# Single substitutions in a minibinder against the lipoprotein Blc

The target was the bacterial outer membrane lipoprotein Blc.

Target sequence: MAVSRYREHMRALLKLLPLVLVASCATGANLRPPATVAEVDISRYMGKWHEIARLPNDFQDQCVADNTAEYTLRDDGRIDVVNRCRTADGEMETVRGIARVQEDDSSNAKLEVSFFDILGWRPVWGDYWIIGLERDYDWAVVGHPDRKYGWILSRAPRLTDTTRERIDRLLREHGYDPEEFTETR

Starting binder sequence: MKENYTPKEKIVMELGRIALKQGFSEFEFFMLMFMLQDKYGVDVSELAEVVLAEHEEEEKKKKQ

Predicted complex (target, then binder):
Amino acid sequence: MAVSRYREHMRALLKLLPLVLVASCATGANLRPPATVAEVDISRYMGKWHEIARLPNDFQDQCVADNTAEYTLRDDGRIDVVNRCRTADGEMETVRGIARVQEDDSSNAKLEVSFFDILGWRPVWGDYWIIGLERDYDWAVVGHPDRKYGWILSRAPRLTDTTRERIDRLLREHGYDPEEFTETR
Amino acid sequence: MKENYTPKEKIVMELGRIALKQGFSEFEFFMLMFMLQDKYGVDVSELAEVVLAEHEEEEKKKKQ
């Protein structure tokens, strides 16, 4: 069953390829990575975050609602990651990972996350760049050096319209298009 | 049955096989395959189907 849904999603993506070619003539992409926040207190960043919205991505297509991430600082300086979402059949799925701050970055705003340990080896690390962070850590905007991914996170499951407008302006300032973000239910 | 997988495709398939043997759920398996697609620049659509079908067949043999 899950393999059939995966196949259907891949076929749909292939049918859209001609449209992507037309769009590729629109702009010269800004290849400079987005700026991150100047400094993050990792201890304050820990805890539970609700996903308010995201750029669509293939690995979250199964998630239909209630996306959360929970971060716990370990004694060794790494961060335990627990991501949860509700799938279309109503089940809650959980994925566990490890995050770490990138070495040459004293700001703590550039992290990387790995969700898979295969025989003691972690073959994939994804970039996790904090590009926006509210003064009291009530919301955060996570991006990526190539802008392949983006998330709006909040301590509360919803944001006020005023706060969302501020975040949309921040996204535009960092080279993202807020209209491309899909709202998480 | 495809016999001529590239080296990158073979690596992705083998990681998927090992992950399923370690007890990855189908959800975790697909998430892994998509992340490997990004890392290695390969199309994982056929690879995921083959690996999952192999795993399902192996699980059926254990019940016999």
């Amino acid at each position: 069953m899950a393999v059939s849904r995966y196949r259907e999603h891949m076929r749909a993506l292939l049918k859209l390829l001609p449209l992507v070619l037309v769009a590729s003539c629109a702009t010269g992409a800004n290849l400079r990575p987005p700026a991150t926040v100047a400094e993050v207190d990792i201890s304050r960043y820990m805890g539970k975050w609700h996903e308010i919205a995201r750029l669509p991505n293939d690995f979250q297509d199964q998630c239909v609602a209630d996306n959360t991430a929970e971060y716990t600082l370990r004694d060794d300086g790494r961060i335990d990651v627990v991501n949860r979402c509700r799938t279309a059949d109503g089940e809650m799925e959980t994925v566990r990972g490890i995050a770490r701050v990138q070495e040459d970055d004293s700001s703590n705003a550039k992290l990387e996350v790995s969700f898979f340990d295969i025989l003691g080896w972690r073959p994939v690390w994804g970039d996790y760049w904090i590009i926006g962070l509210e003064r009291d850590y009530d919301w955060a905007v996570v991006g990526h050096p190539d802008r392949k991914y983006g998330w709006i996170l909040s301590r509360a499951p919803r944001l006020t319209d005023t706060t969302r407008e501020r975040i949309d302006r921040l996204l535009r300032e960092h080279g993202y298009d807020p209209e491309e973000f899909t709202e998480t239910r | 049955m495809k016999e001529n997988y590239t080296p990158k495709e073979k690596i992705v398939m083998e990681l998927g096989r090992i992950a399923l043997k370690q007890g990855f759920s189908e959800f975790e398996f697909f998430m892994l395959m998509f992340m490997l697609q990004d890392k290695y620049g390969v199309d994982v659509s056929e690879l995921a189907e083959v690996v999952l079908a192999e795993h399902e067949e192996e699980e059926k043999k254990k019940k016999q």

All structures and outcomes described here were computed, not measured.

Trial 1. Alanine in place of Leu32, in binder helix 2, seemed to diminish predicted affinity. The leucine had rested against target Phe116 and Ile118, whereas the variant could not be placed reliably on Blc. Alanine was probably too short to cover these hydrophobic loop residues. The starting design remained the baseline.

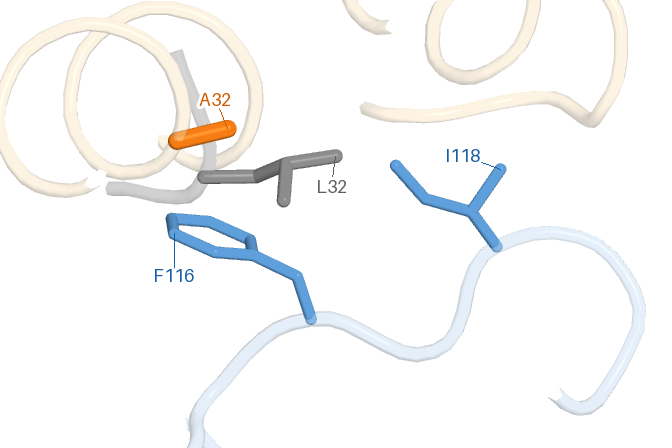
Alanine in place of Leu32 near target Phe116 and Ile118, with the old side chain gray, the new one orange and target residues blue. Here and below, any dashes link polar atoms that lie close in one sampled model; a bond that most other predictions lack is treated as absent in the text.

Trial 2. Compared with the baseline, valine in place of Gln37, in helix 2, was computed to bind worse. The glutamine had only grazed target Asp58, yet the variant had no dependable binding position and was dropped. So marginal a contact did not explain the result, although valine is nonpolar and, being β-branched, suits helices poorly.

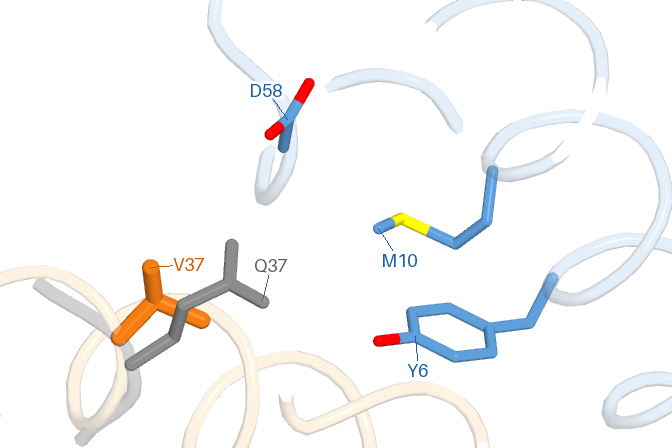
Valine in place of Gln37, overlaid on the earlier pose, with target Tyr6, Met10 and Asp58.

Trial 3. Leucine in place of Gln37 was assessed as a large loss in predicted binding. The binder's placement was again uncertain, and glutamine was retained. Because leucine favors helices, helix propensity could not account for both results. A need for a polar side chain near target Asp58 fitted them better.

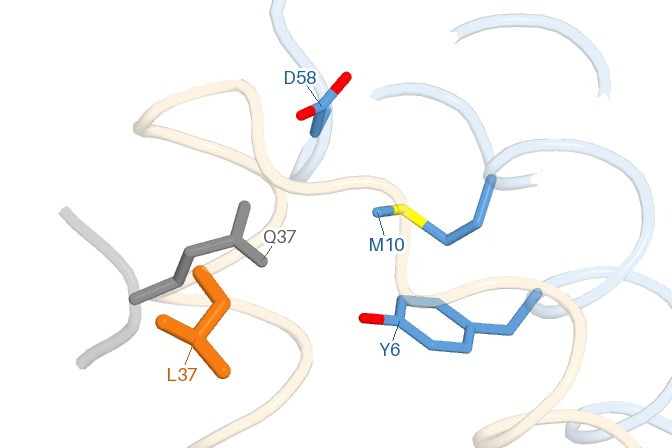
Leucine in place of Gln37, overlaid on the earlier pose, with target Tyr6, Met10 and Asp58.

Trial 4. Applied to this binder, serine in place of Phe34, in helix 2, was predicted to be roughly neutral. The ring had lain against target Met10, Asp58 and Phe59. Serine only brushed target Leu14 and Leu17, and binder Met35 lost contact with target Phe115. The contacts did not explain why removing this packing cost so little. The baseline kept Phe34.

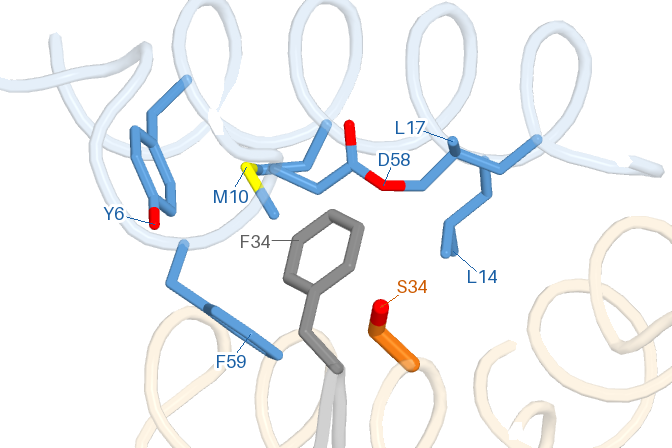
Serine in place of Phe34, with target Met10, Leu14, Leu17, Asp58 and Phe59.

Trial 5. For modelled binding, aspartate in place of Phe30, in helix 2, was beneficial. Aspartate preserved the ring's contact with target Tyr6 and added packing and a hydrogen bond with target Gln62, suggesting that this site suited a small hydrogen-bond acceptor. Binder Glu28 and Ala48 also gained contacts with target Phe116 and Tyr6, respectively. This variant became the baseline.

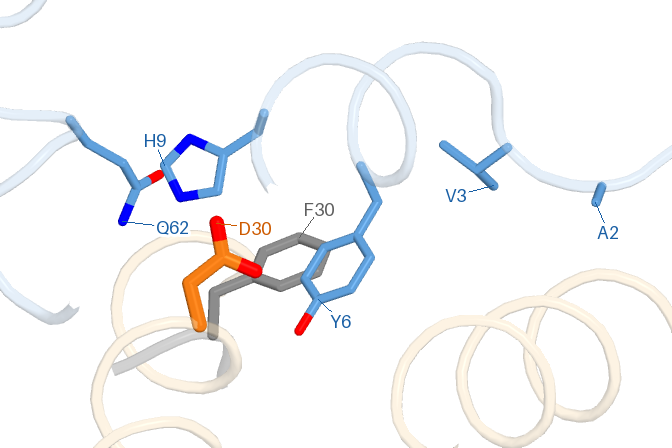
Aspartate in place of Phe30, with target Tyr6, His9 and Gln62.

Trial 6. Methionine in place of Glu28, in helix 2, appeared to lower predicted affinity. Both side chains lay against target Phe116, but binder Phe27 lost its backbone hydrogen bond to target Gln62 and its packing with target Cys63 and Cys85. The cost may therefore have arisen at the neighboring position. Glutamate was retained.

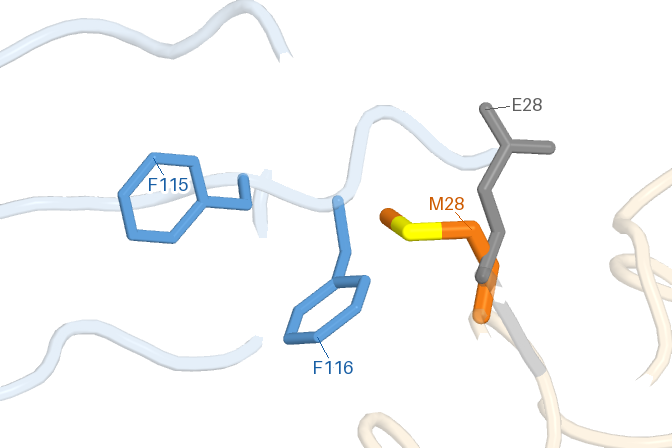
Methionine in place of Glu28, with target Phe115 and Phe116.

Trial 7. Relative to the baseline, glycine in place of Ala19, in helix 1, was computed to bind better. Neither residue made more than glancing contact with target Ile118. Binder Phe24 gained packing with that isoleucine while binder Leu32 lost it, and binder Phe27 parted from target Val95. Glycine usually destabilizes helices, but removing the methyl group may have let nearby side chains settle differently. Gly19 was carried forward with Asp30.

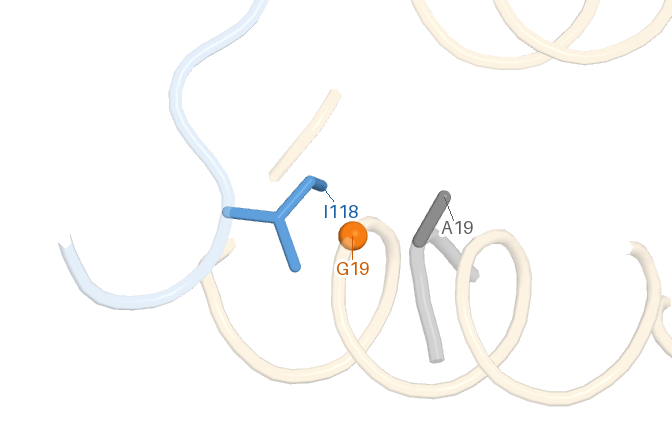
Glycine in place of Ala19, with target Ile118.

Trial 8. Leucine in place of Phe34 was evaluated as a large predicted loss. The baseline ring had contacted target His9, Asp58 and Phe59, whereas leucine engaged target Leu14 and Leu17 and the binder shifted. Binder Met31 gained target Asp58, but binder Phe27 lost target Cys63, Cys85 and Thr87. Since serine had been tolerated on an earlier baseline, the shift was a likelier cause than the missing ring alone. Phe34 stayed.

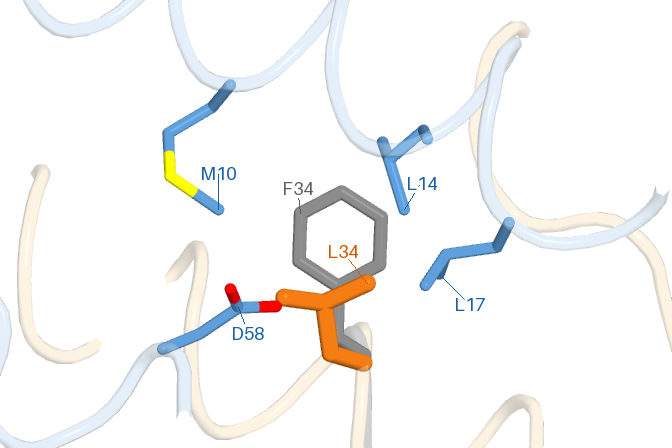
Leucine in place of Phe34, with the old binder overlaid on the new pose beside target Met10, Leu14, Leu17 and Asp58.

Trial 9. In this binder, histidine in place of Phe27, in helix 2, was predicted to be strongly detrimental. Phenylalanine had packed against target Gln62, Cys63, Cys85, Thr87 and Glu93, with a backbone hydrogen bond to Gln62. Histidine held no persistent contact, and binder Glu28 and Asp30 disengaged from target Phe116 and Gln62, respectively. The smaller, more polar ring apparently could not anchor the helix on this patch of loop and strands, and it was discarded.

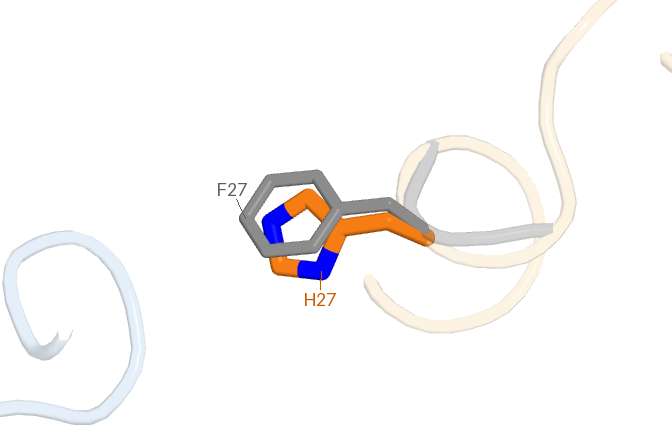
Histidine in place of Phe27, with the old binder overlaid on the new pose and no target residue near enough to draw.

Trial 10. For predicted binding, tyrosine in place of Phe24, in the loop between helices 1 and 2, was favorable. The ring stayed against target Phe116 and gave up target Ile118, while a hydrogen bond formed to the backbone of target Asp117. The added hydroxyl plausibly satisfied a polar group amid hydrophobic side chains. Tyr24 joined the baseline.

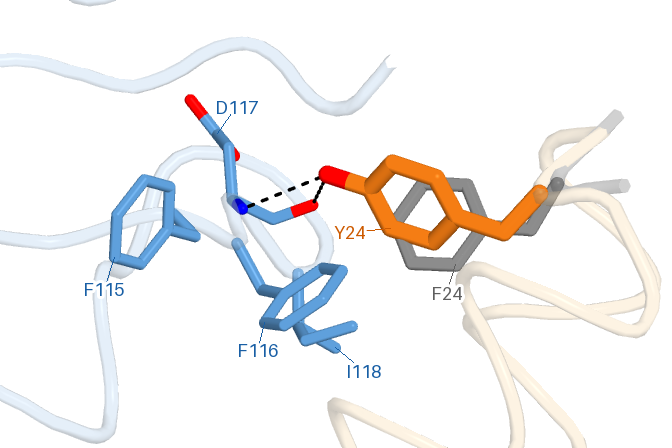
Tyrosine in place of Phe24, with target Phe115, Phe116, Asp117 and Ile118.

Trial 11. Leucine in place of Met31, in helix 2, seemed to reduce modelled affinity sharply. Methionine had contacted target Phe59, Val95 and Phe116, but leucine missed Val95. Binder Phe27 also lost its backbone hydrogen bond to target Gln62 and its packing with target Cys63 and Cys85. The site probably needed the reach and flexibility of an unbranched chain, and methionine was kept.

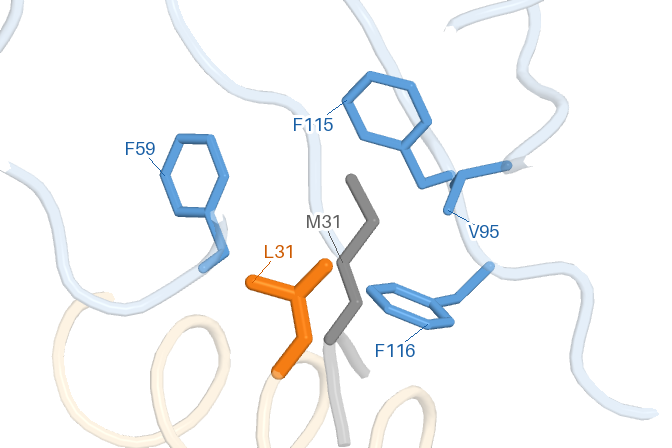
Leucine in place of Met31, with target Phe59, Val95, Phe115 and Phe116.

Trial 12. Against the baseline, methionine in place of Leu36, in helix 2, was computed to bind worse. Leucine had sat against target Val124, which methionine only skimmed. Binder Tyr40 gained a hydrogen bond to the backbone of target Pro123, but binder Lys39 lost its bond and packing there. Leucine's compact, branched shape appeared the better fit, and it remained.

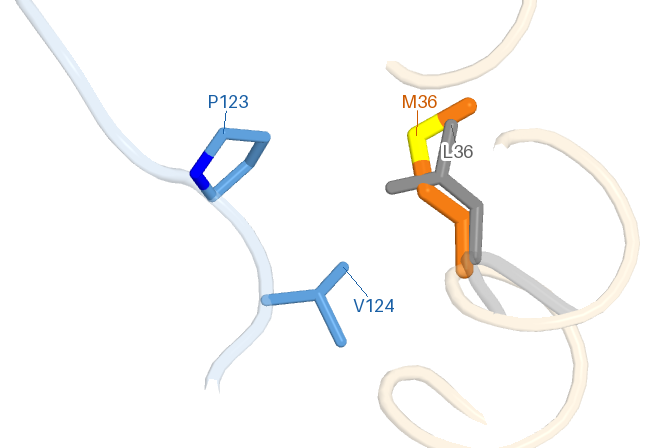
Methionine in place of Leu36, with target Pro123 and Val124.

Trial 13. Arginine in place of Tyr24 was assessed as a large loss in predicted binding. It still contacted target Phe116 but lacked the bond to the backbone of target Asp117. Binder Gln22 lost its packing with target Ile118 and its bond to the backbone of target Leu119, and binder Glu28 left target Phe116. A flexible, charged chain presumably supported this network less well than a rigid ring. Tyrosine was retained.

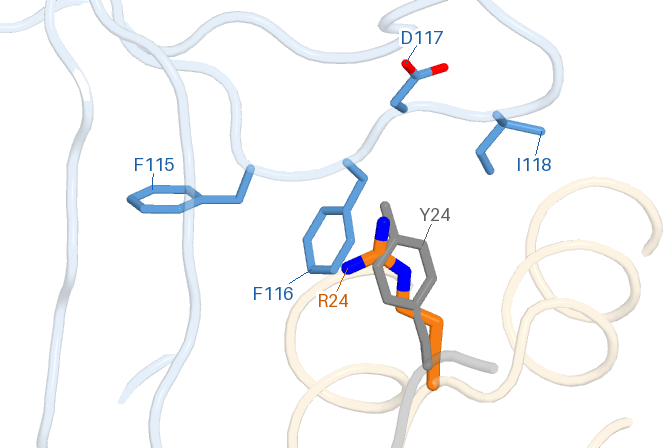
Arginine in place of Tyr24, with target Phe115, Phe116, Asp117 and Ile118.

Trial 14. Applied to this binder, glutamine in place of Lys39, in helix 2, was predicted to be detrimental. Glutamine preserved the hydrogen bond to the backbone of target Pro123 but not the packing against that residue. Lysine's longer aliphatic stem may therefore have mattered, although a role for its charge could not be excluded. The baseline was unchanged.

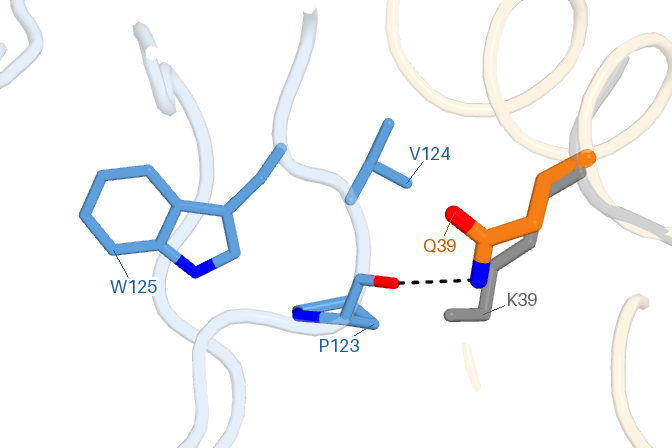
Glutamine in place of Lys39, with target Pro123, Val124 and Trp125.

Trial 15. For modelled binding, serine in place of Asp38, in helix 2, was of little consequence. Aspartate had formed a salt bridge with target Lys148 and a hydrogen bond to target Tyr149. Serine offered a hydrogen bond to Lys148 instead, suggesting that a neutral polar contact sufficed. Asp38 stayed in the baseline.

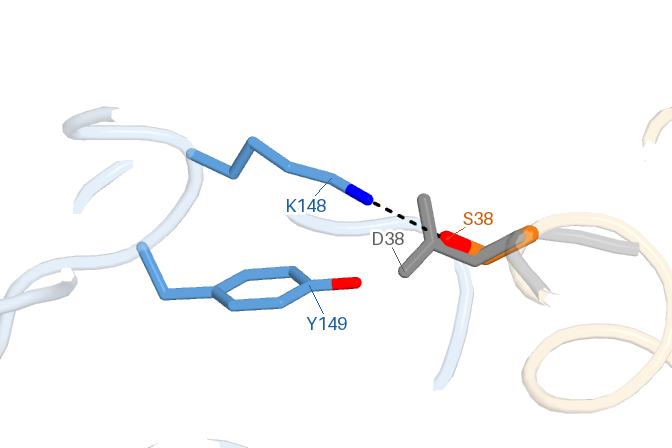
Serine in place of Asp38, with target Lys148 and Tyr149.

The best design was that of trial 10, with glycine in place of Ala19, tyrosine in place of Phe24 and aspartate in place of Phe30. It was predicted to bind far better than the starting design, and its interface was modelled with confidence.

Final binder sequence: MKENYTPKEKIVMELGRIGLKQGYSEFEFDMLMFMLQDKYGVDVSELAEVVLAEHEEEEKKKKQ

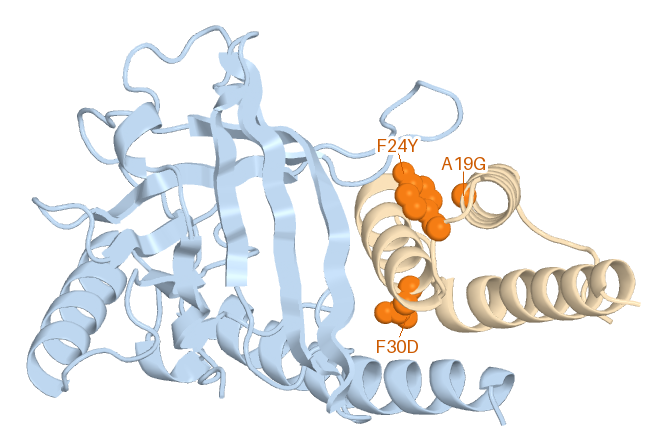
The final complex, with the target pale blue, the binder pale orange and the substituted positions as orange spheres.

Overall, the predictions favored hydrophobic coverage of the target loop from Phe115 to Val124, edged with hydrogen bonds to its backbone. Binder Leu15, Ile18, Leu32, Met35 and Leu36 supplied packing, while Gln22, Tyr24 and Lys39 both packed and bonded. Of these, positions 15, 18, 22 and 35 were never varied. The preferred side chains were a hydroxyl-bearing ring at 24, leucines at 32 and 36, and a long-stemmed lysine at 39, with glycine at 19 and glutamate at 28.

The predictions also favored a nonpolar aromatic ring at binder position 27 against target Cys63 and Cys85, contacts that disappeared in several poorer variants. Nearby, they favored flexible methionine at 31, aspartate at 30 facing target Gln62, and polar glutamine at 37, which bonded to target Asp58 in the final model. Serine was tolerated at 34 and at 38. The substitutions most strongly disfavored were arginine at 24, histidine at 27 and leucine at 31, 34 or 37.